An arginine on a surface helix gives this site its character: a positive charge beside a loop rich in proline and tryptophan. The target is 7-carboxy-7-deazaguanine synthase from a Gammaproteobacteria bacterium, an enzyme of the pathway to queuosine and related 7-deazaguanines. The binder is a nanobody. Structures and outcomes alike are computed, with binding judged from modelled complexes rather than measured.

Target sequence: MNISELFHSIQGEGHLTGKPMFFIRTQGCSVKCPIREVCDQPESLGFKGGTRYTPAELAALALAAVGPRGWVSITGGEPLEQSDFDELVIACRQADLFINVQTSGLKRVNAPWDWCTVSPKAPVAQLQLLFAQELKVVFTGQSLAVLTDYYQQFSASNYYLQPCWRDGGCNTQETLDKVYELNRLGMQWEFSAQWHKYLGVR

Starting binder sequence: QVQLVESGGGLVQSGDSLRLSCTASGRTDGINRMGWYRQAPGKRRELVADITSGGSTIYADSVKGRFTISRDNTKDTVYLQMNSLKPEDTAVYYCNAGDPWRSAFYWGKGTQVTVSS

Backbone model:
Amino acid sequence: MNISELFHSIQGEGHLTGKPMFFIRTQGCSVKCPIREVCDQPESLGFKGGTRYTPAELAALALAAVGPRGWVSITGGEPLEQSDFDELVIACRQADLFINVQTSGLKRVNAPWDWCTVSPKAPVAQLQLLFAQELKVVFTGQSLAVLTDYYQQFSASNYYLQPCWRDGGCNTQETLDKVYELNRLGMQWEFSAQWHKYLGVR
Amino acid sequence: QVQLVESGGGLVQSGDSLRLSCTASGRTDGINRMGWYRQAPGKRRELVADITSGGSTIYADSVKGRFTISRDNTKDTVYLQMNSLKPEDTAVYYCNAGDPWRSAFYWGKGTQVTVSS
């Protein structure tokens, strides 16, 4: 697999917040998303750069970092574009690790991960993956209609709206106001912070 | 607080078929994946097949095309249909389940499968 970075930290976002995880950030994203400029990991989008690792090496590093029954988070540009993604799932399963996958939902792979987080970069009609344990939308000013379409057409156990970090700030209050507006209409959206940024951890 | 009970193991001849089942009981509401591992004498335990509640599957290369995993979510039961059995398939077969909500893995006590030539 082509890897942008590997690190041991806590999950700072969504439902799994506070869990220690080994993060595997894959290099490369070929999907064209309409809101590419709001990606908070732009260095992982190109296919040039990164370091090659085998799935077995990655699983061994993850096991050494978090131990058996620990969590690995597979993220990046788009991890589902890696040709050996299934071999990584097997290797991590063999090591008794829980597998979290973070994806845009624009690609579909049939692999038995434990927890999927979809962070859509496109309208729901363009997604190939329409089910996950959580949907986590980075709020960039999307309309009520767009967010309602996600809620109605994407099947998730949890729906998160997350503020966007931009030049010198974060749209926290606008994001909270949007959560309140959506929930007044009978939906159940939650707020997701990026806690690792506030705590000063990676 | 989850118990996994396997059944369907036994002694068979090479080329025969066998069907394993595993039923989960207790607090099963958080279980996403269920699957089968096997351990032959003197070898490490290896994944055979895995399936999620949504029906996504994976198989070890050694069993692909011969074994089929399936699941009945209403009974919390996973099945392993084992066709064209070989002496190399002789092992104790363990049921496994994962609950990501509780960060827990569960194991059955195992069922012996013995394939004679």
């Amino acid at each position: 697999m082509n890897i942008s970075e590997l690190f041991h930290s806590i999950q700072g976002e969504g439902h799994l917040t506070g869990k220690p995880m080994f993060f595997i950030r894959t290099q490369g994203c070929s999907v064209k998303c309409p809101i590419r400029e709001v990606c908070d990991q732009p260095e992982s989008l190109g296919f040039k750069g990164g370091t090659r690792y085998t799935p077995a090496e990655l699983a061994a590093l993850a096991l050494a970092a978090v131990g058996p029954r620990g969590w690995v988070s597979i993220t990046g540009g788009e991890p589902l574009e890696q040709s050996d993604f299934d071999e990584l799932v097997i290797a991590c399963r063999q090591a008794d690790l829980f597998i979290n996958v973070q994806t845009s939902g624009l690609k579909r792979v049939n692999a038995p991960w434990d927890w999927c987080t979809v962070s859509p970069k496109a309208p729901v009609a363009q997604l190939q993956l329409l089910f996950a344990q959580e949907l986590k939308v980075v709020f960039t000013g999307q309309s009520l209609a767009v967010l309602t379409d996600y809620y109605q057409q994407f099947s998730a156990s949890n729906y998160y709206l997350q503020p966007c970090w931009r030049d010198g700030g974060c749209n926290t209050q606008e994001t909270l106001d949007k959560v309140y507006e959506l929930n007044r209409l009978g939906m159940q959206w939650e707020f997701s912070a990026q806690w690792h940024k506030y705590l000063g951890v990676r | 607080q989850v118990q996994l009970v396997e059944s369907g193991g036994g002694l068979v001849q090479s080329g025969d078929s066998l069907r394993l089942s595993c039923t989960a009981s207790g607090r099963t509401d958080g279980i996403n994946r269920m699957g089968w591992y096997r351990q032959a004498p003197g070898k490490r335990r290896e994944l055979v097949a895995d399936i999620t509640s949504g029906g996504s599957t994976i198989y070890a290369d050694s069993v692909k095309g011969r074994f089929t995993i399936s699941r009945d979510n209403t009974k919390d039961t996973v099945y392993l249909q084992m066709n064209s059995l070989k002496p190399e398939d002789t092992a104790v077969y363990y049921c496994n389940a994962g609950d990501p909500w509780r960060s827990a893995f569960y194991w059955g006590k195992g069922t012996q499968v013995t394939v004679s030539s």

Numbering runs sequentially along each chain. The arginine is the target's R93, and in the starting model the binder's D50 forms a salt bridge with it. The binder's R33 also lies against R93, an awkward pairing of like charges, while forming a salt bridge with the target's D114. Binder residue I58 covers I90 and P112 of the target, and P100 and W101 in CDR3 reach its W71, F98 and W115. Each trial below modifies the working design, meaning the best one so far.

## Trial 1: position 50

The swap is D to E at position 50, in CDR2. The old D50 pairs its negative charge with the target's R93 and rests against P112.

It is through this swap that the binder is modified, and its predicted affinity for the target falls. The working design stays as it was. The model gives no reliable placement for E50, so its contacts are unknown. E keeps the charge but is longer, so the likely problem is size.

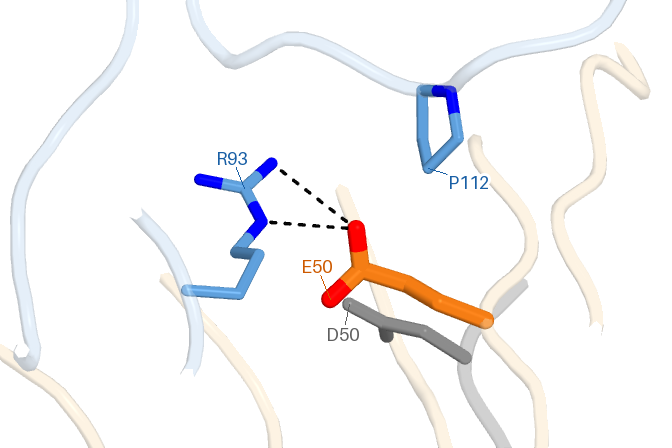
D to E at position 50, near R93 and P112 of the target; the old side chain is gray, the new one orange and the target's residues blue. Here and below, any dashes link polar atoms that lie close in one sampled model; only those that persist from model to model count as bonds in the text.

## Trial 2: positions 99 and 103

Two CDR3 swaps come together: D to F at position 99 and S to W at position 103. D99 only grazes the target's F98, while S103 hydrogen-bonds to its K19.

With both swaps introduced, the predicted affinity of the binder for the target falls, and neither is kept. Neither new side chain is placed with confidence. W cannot easily replace the small, polar S beside a lysine, which may contribute, but the trial cannot separate the two swaps.

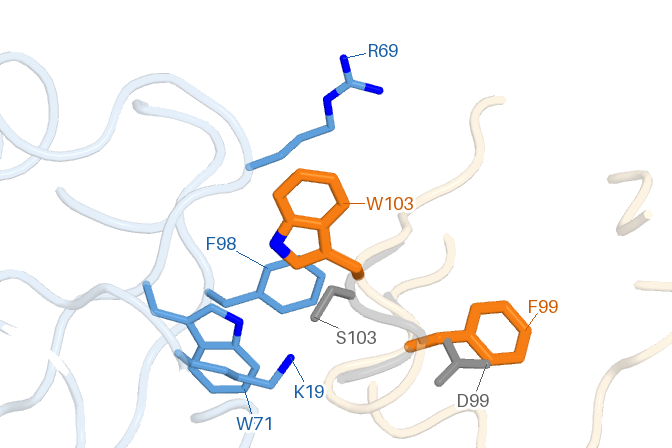
D to F at position 99 and S to W at position 103, laid onto the earlier design's pose, with K19, R69, W71 and F98 of the target.

## Trial 3: positions 50 and 56

Two CDR2 swaps are paired: D to L at position 50 and S to N at position 56. D50 still holds its salt bridge to the target's R93 and its contact with P112. S56 lightly meets N110, A111 and P112.

The paired change is predicted to hurt binding, and the working design is unchanged. The modelled pose is too uncertain to show what L50 or N56 touches. L cannot pair with the charge on R93, a plausible cost, though the share owed to N56 is unknown.

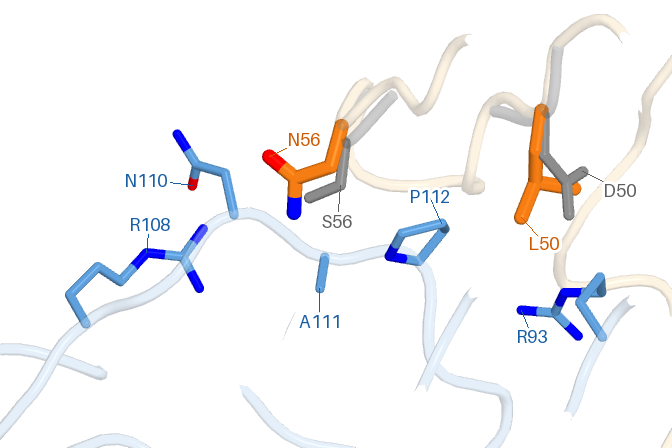
D to L at position 50 and S to N at position 56, laid onto the earlier design's pose, with R93, R108, N110, A111 and P112 of the target.

## Trial 4: position 50

The swap is D to I at position 50, this time alone. What it replaces is the same salt bridge to the target's R93 and the same packing against P112.

I at position 50 in the binder: predicted to be a poorer binder than the working design, so D50 remains. No dependable contacts can be read for I50. The likely reason is that an uncharged side chain leaves R93 without its partner.

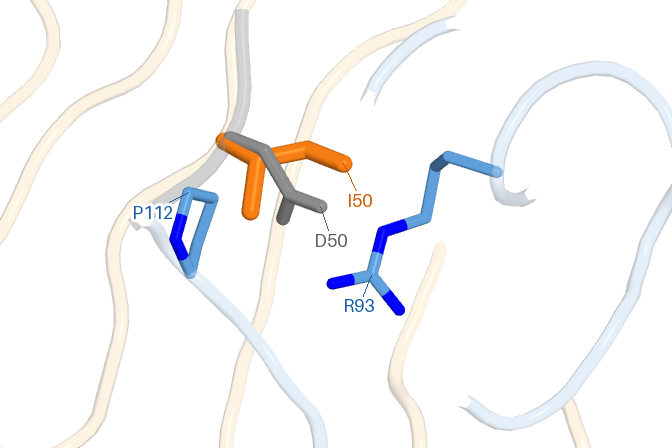
D to I at position 50, laid onto the earlier design's pose, with R93 and P112 of the target.

## Trial 5: position 57

The swap is T to F at position 57, near the end of CDR2. T57 makes only slight contact with the target's N110 and P112.

It is through this swap that the binder is modified, and its predicted affinity for the target rises by a large margin. F57 is carried forward. Its backbone now hydrogen-bonds to N110. Nearby, D50 also packs against R93, and S56 packs on N110 and hydrogen-bonds to the backbone of A111. CDR2 therefore seems better seated, but the new bond at position 57 is a backbone one, so the contacts don't show what the aromatic ring itself adds.

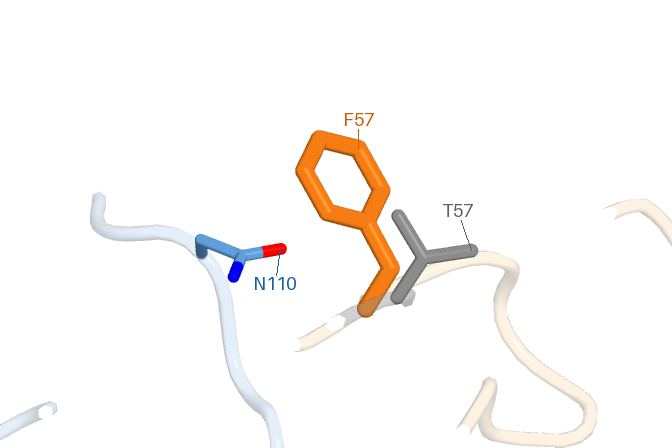
T to F at position 57, beside N110 of the target.

## Trial 6: position 33

The swap is R to Y at position 33, in CDR1. R33 has a mixed role: it lies against the target's R93 despite the matching charge, and it forms a salt bridge with D114.

With Y33 introduced, the predicted affinity of the binder for the target falls steeply. R33 stays in the working design. The model offers no trustworthy position for Y33. Losing the charge that pairs with D114 is a possible cause.

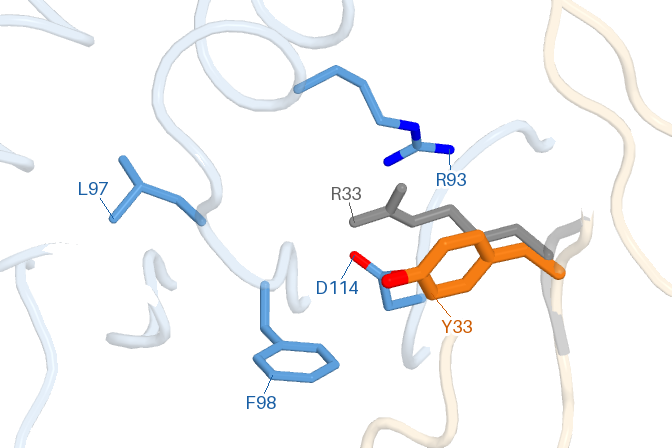
R to Y at position 33, laid onto the earlier design's pose, with R93, L97, F98 and D114 of the target.

## Trial 7: positions 33 and 56

R to Y at position 33 returns, now joined by S to M at position 56 in CDR2. R33 has the contacts just described. S56 packs on the target's N110 and A111 and hydrogen-bonds to the backbone of A111.

The paired change is predicted to help binding, and both swaps are carried forward. Y33 packs on R93, without the like charge or the salt bridge to D114. M56 covers N110, A111, P112 and W113. N32 now hydrogen-bonds to D114 itself rather than to its backbone, and F57 shares a backbone-to-backbone hydrogen bond with N110. Since Y33 alone fares badly, M56 appears to make the difference in its presence, probably through its larger nonpolar surface. M56 without Y33 is untested.

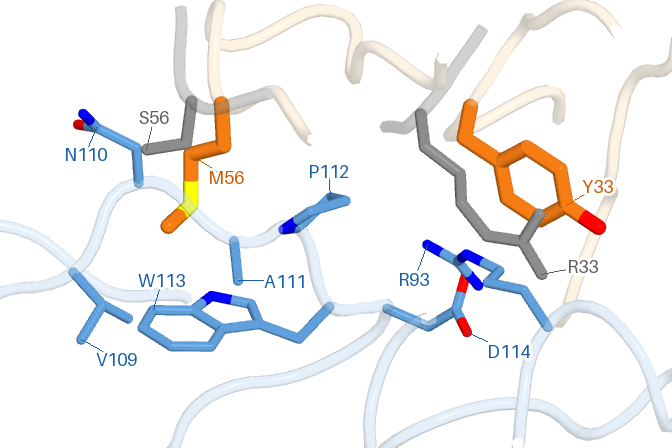
R to Y at position 33 and S to M at position 56, with R93, V109, N110, A111, P112, W113 and D114 of the target.

## Trial 8: position 105

The swap is F to S at position 105, late in CDR3. F105 packs on the target's R69, D96 and F98, a surface that is partly charged.

S at position 105 in the binder: predicted to be a better binder than the working design, and it is carried forward. S105 still packs on R69 and now hydrogen-bonds to D96, while Y33 gains contact with F98. A small polar side chain probably suits the charged D96 better than a bulky nonpolar ring does.

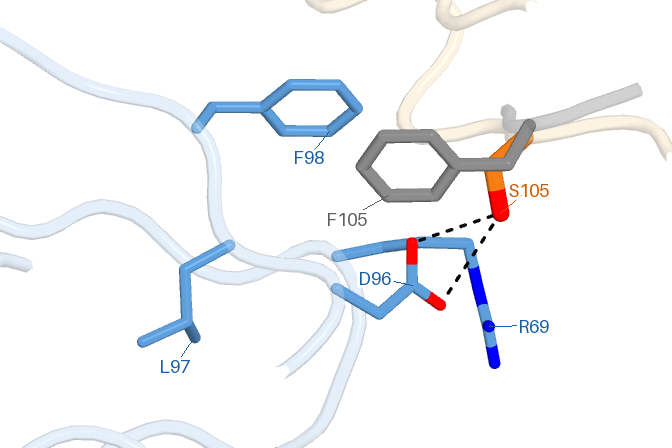
F to S at position 105, with R69, D96, L97 and F98 of the target.

## Trial 9: positions 58 and 100

Two swaps come together: I to E at position 58 in CDR2 and P to H at position 100 in CDR3. I58 packs among D86, V89, I90 and P112 of the target. P100 sits against its W71, F98 and D114.

It is through these two swaps that the binder is modified, and its predicted affinity for the target falls sharply. Neither is kept, and neither new residue has a dependable placement. E58 would bring negative charge to a largely nonpolar patch bordered by the acidic D86, a likely penalty, but the effect of H100 cannot be separated from it.

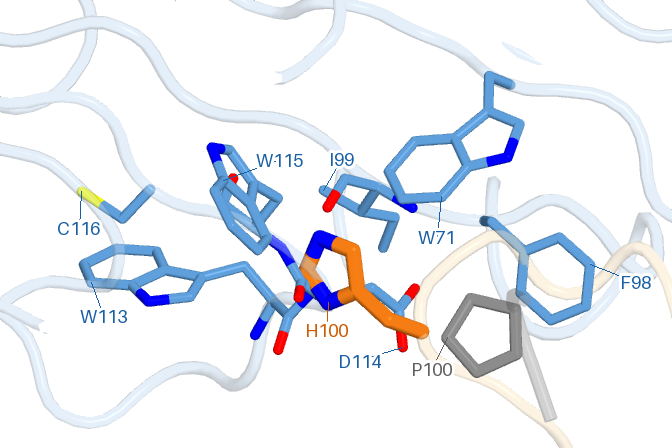
The P to H swap at position 100, laid onto the earlier design's pose, with W71, F98, I99, W113, D114, W115 and C116 of the target.

## Trial 10: position 103

The swap is S to E at position 103, in CDR3. In the working design S103 no longer bonds to the target's K19 and only skims R69 and F98.

With E103 introduced, the predicted affinity of the binder for the target holds steady. S103 is retained. E103 does form a salt bridge with K19, as opposite charges allow. The contacts don't explain why this brings no overall gain.

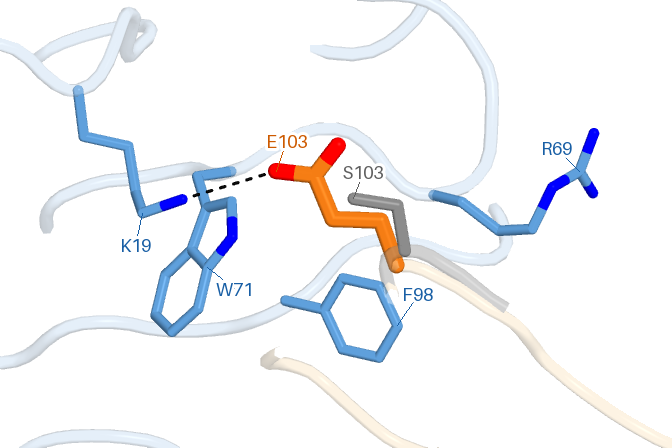
S to E at position 103, with K19, R69, W71 and F98 of the target.

## Trial 11: positions 50 and 100

D to S at position 50 is combined with P to A at position 100. D50 holds the salt bridge to the target's R93 and packs on P112; P100 covers W71, F98 and D114.

The paired change is predicted to hurt binding badly, and the working design stays put. No firm contacts can be assigned to S50 or A100. S lacks the charge to pair with R93, and A offers less surface than P; either loss, or both, could be responsible.

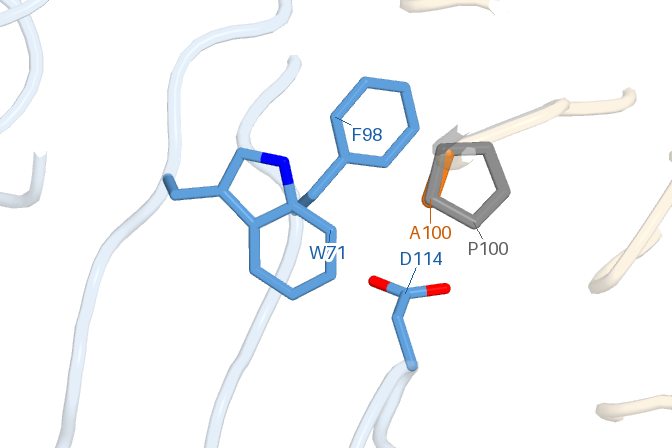
The P to A swap at position 100, laid onto the earlier design's pose, with W71, F98 and D114 of the target.

## Trial 12: position 104

The swap is A to L at position 104, in CDR3. A104 has only marginal contact with the target's R69 and F98.

L at position 104 in the binder: predicted to be on par with the working design, which keeps A104. L104 meets the same two residues just as lightly. Its extra nonpolar bulk apparently finds little to cover.

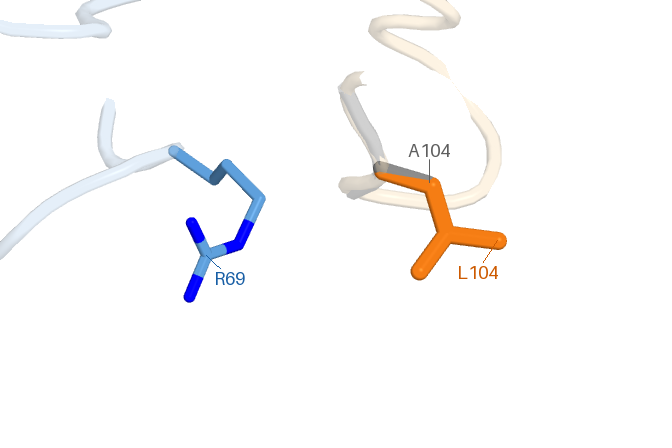
A to L at position 104, near R69 of the target.

## Trial 13: position 101

The swap is W to F at position 101, in CDR3. W101 packs on the target's L16 and W115.

It is through this swap that the binder is modified, and its predicted affinity for the target holds steady. W101 is kept. F101 packs on L16 and W115 and also reaches W71. Both side chains are large and aromatic, which probably explains why one can stand in for the other.

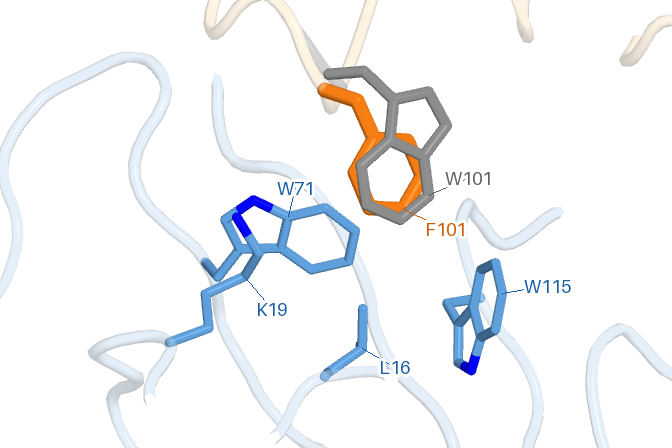
W to F at position 101, with L16, K19, W71 and W115 of the target.

## Trial 14: position 103

The swap is S to H at position 103. S103 makes only faint contact with the target's R69 and F98.

With H103 introduced, the predicted affinity of the binder for the target is about level, and S103 stays. H103 comes near K19, R69, W71 and F98, but only loosely. Such weak contact may be why the larger ring changes little.

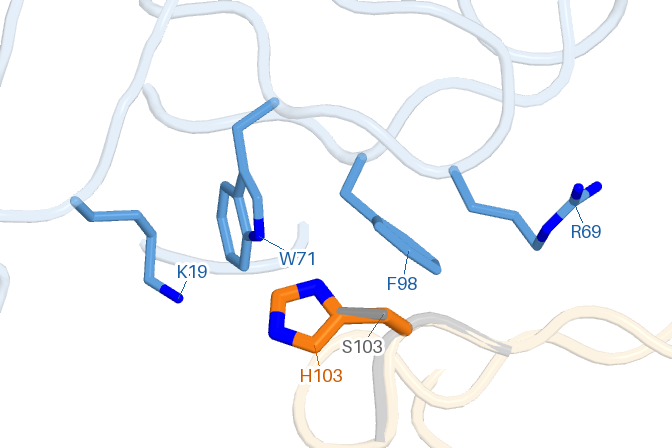
S to H at position 103, with K19, R69, W71 and F98 of the target.

## Trial 15: position 104

The swap is A to E at position 104. A104 touches the target's R69 and F98 only in passing.

The change is predicted to be neutral for binding, and A104 remains. E104 has the same slight contacts. Its charge is opposite to that of R69, yet no salt bridge appears, which fits the lack of gain.

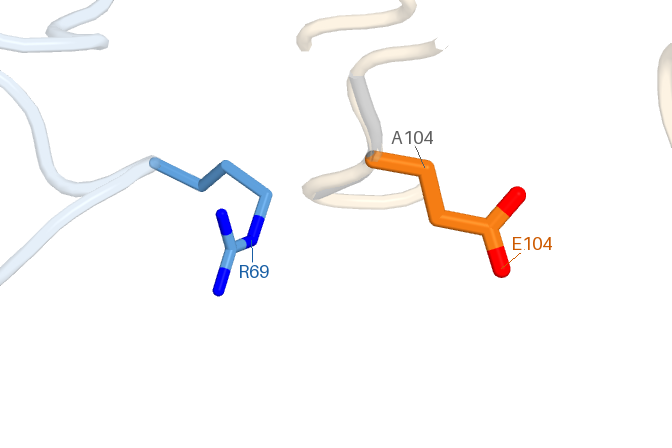
A to E at position 104, near R69 of the target.

## The best design

The overall best is the design reached in trial 8, carrying Y33, M56, F57 and S105. It is predicted to bind far better than the starting binder.

Final binder sequence: QVQLVESGGGLVQSGDSLRLSCTASGRTDGINYMGWYRQAPGKRRELVADITSGGMFIYADSVKGRFTISRDNTKDTVYLQMNSLKPEDTAVYYCNAGDPWRSASYWGKGTQVTVSS

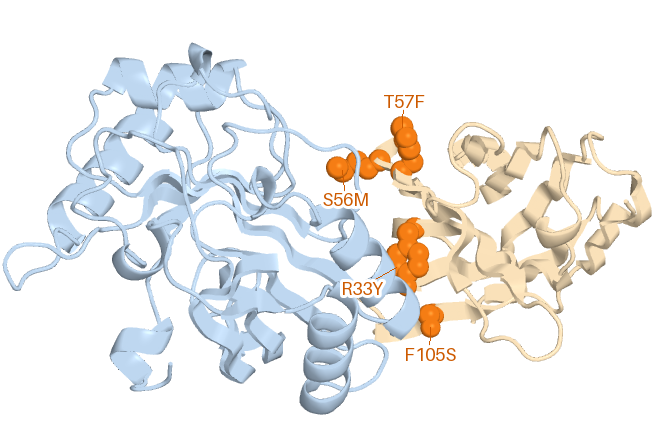
The whole final complex, with the target pale blue, the binder pale orange and the side chains that differ from the start shown as orange spheres.

## What this target wants from a binder

The predictions favor a short acidic side chain at position 50, facing R93. E and I each do worse there alone, and L and S do worse in company. Next to it, CDR2 should follow the target's loop from N110 to W113: F is favored at position 57, and a long nonpolar side chain such as M at position 56 when Y occupies position 33. Y33 without M56 is predicted to be poor, so the two are best treated as a pair.

In the final model, N32 hydrogen-bonds to D114 and to the backbone of W113, while framework residues Y37 and L47 hold the R93 and Q94 end of the helix. These three positions are untested.

Nonpolar I58 and P100 look worth keeping, against the I90 and P112 patch and the W71 and F98 surface respectively. The evidence is indirect, because both were changed only alongside another residue. Position 101 accepts either W or F, so a large aromatic is a sensible choice. Position 105 favors small, polar S near D96 over bulky F.

Positions 103 and 104 offer little in the final setting: E or H at the first and L or E at the second leave the prediction about level. What the predictions advise against is removing or lengthening the acid at position 50. They also give reason for caution about acidic residues near D86 and E87, where the binder's D61 already sits close to E87.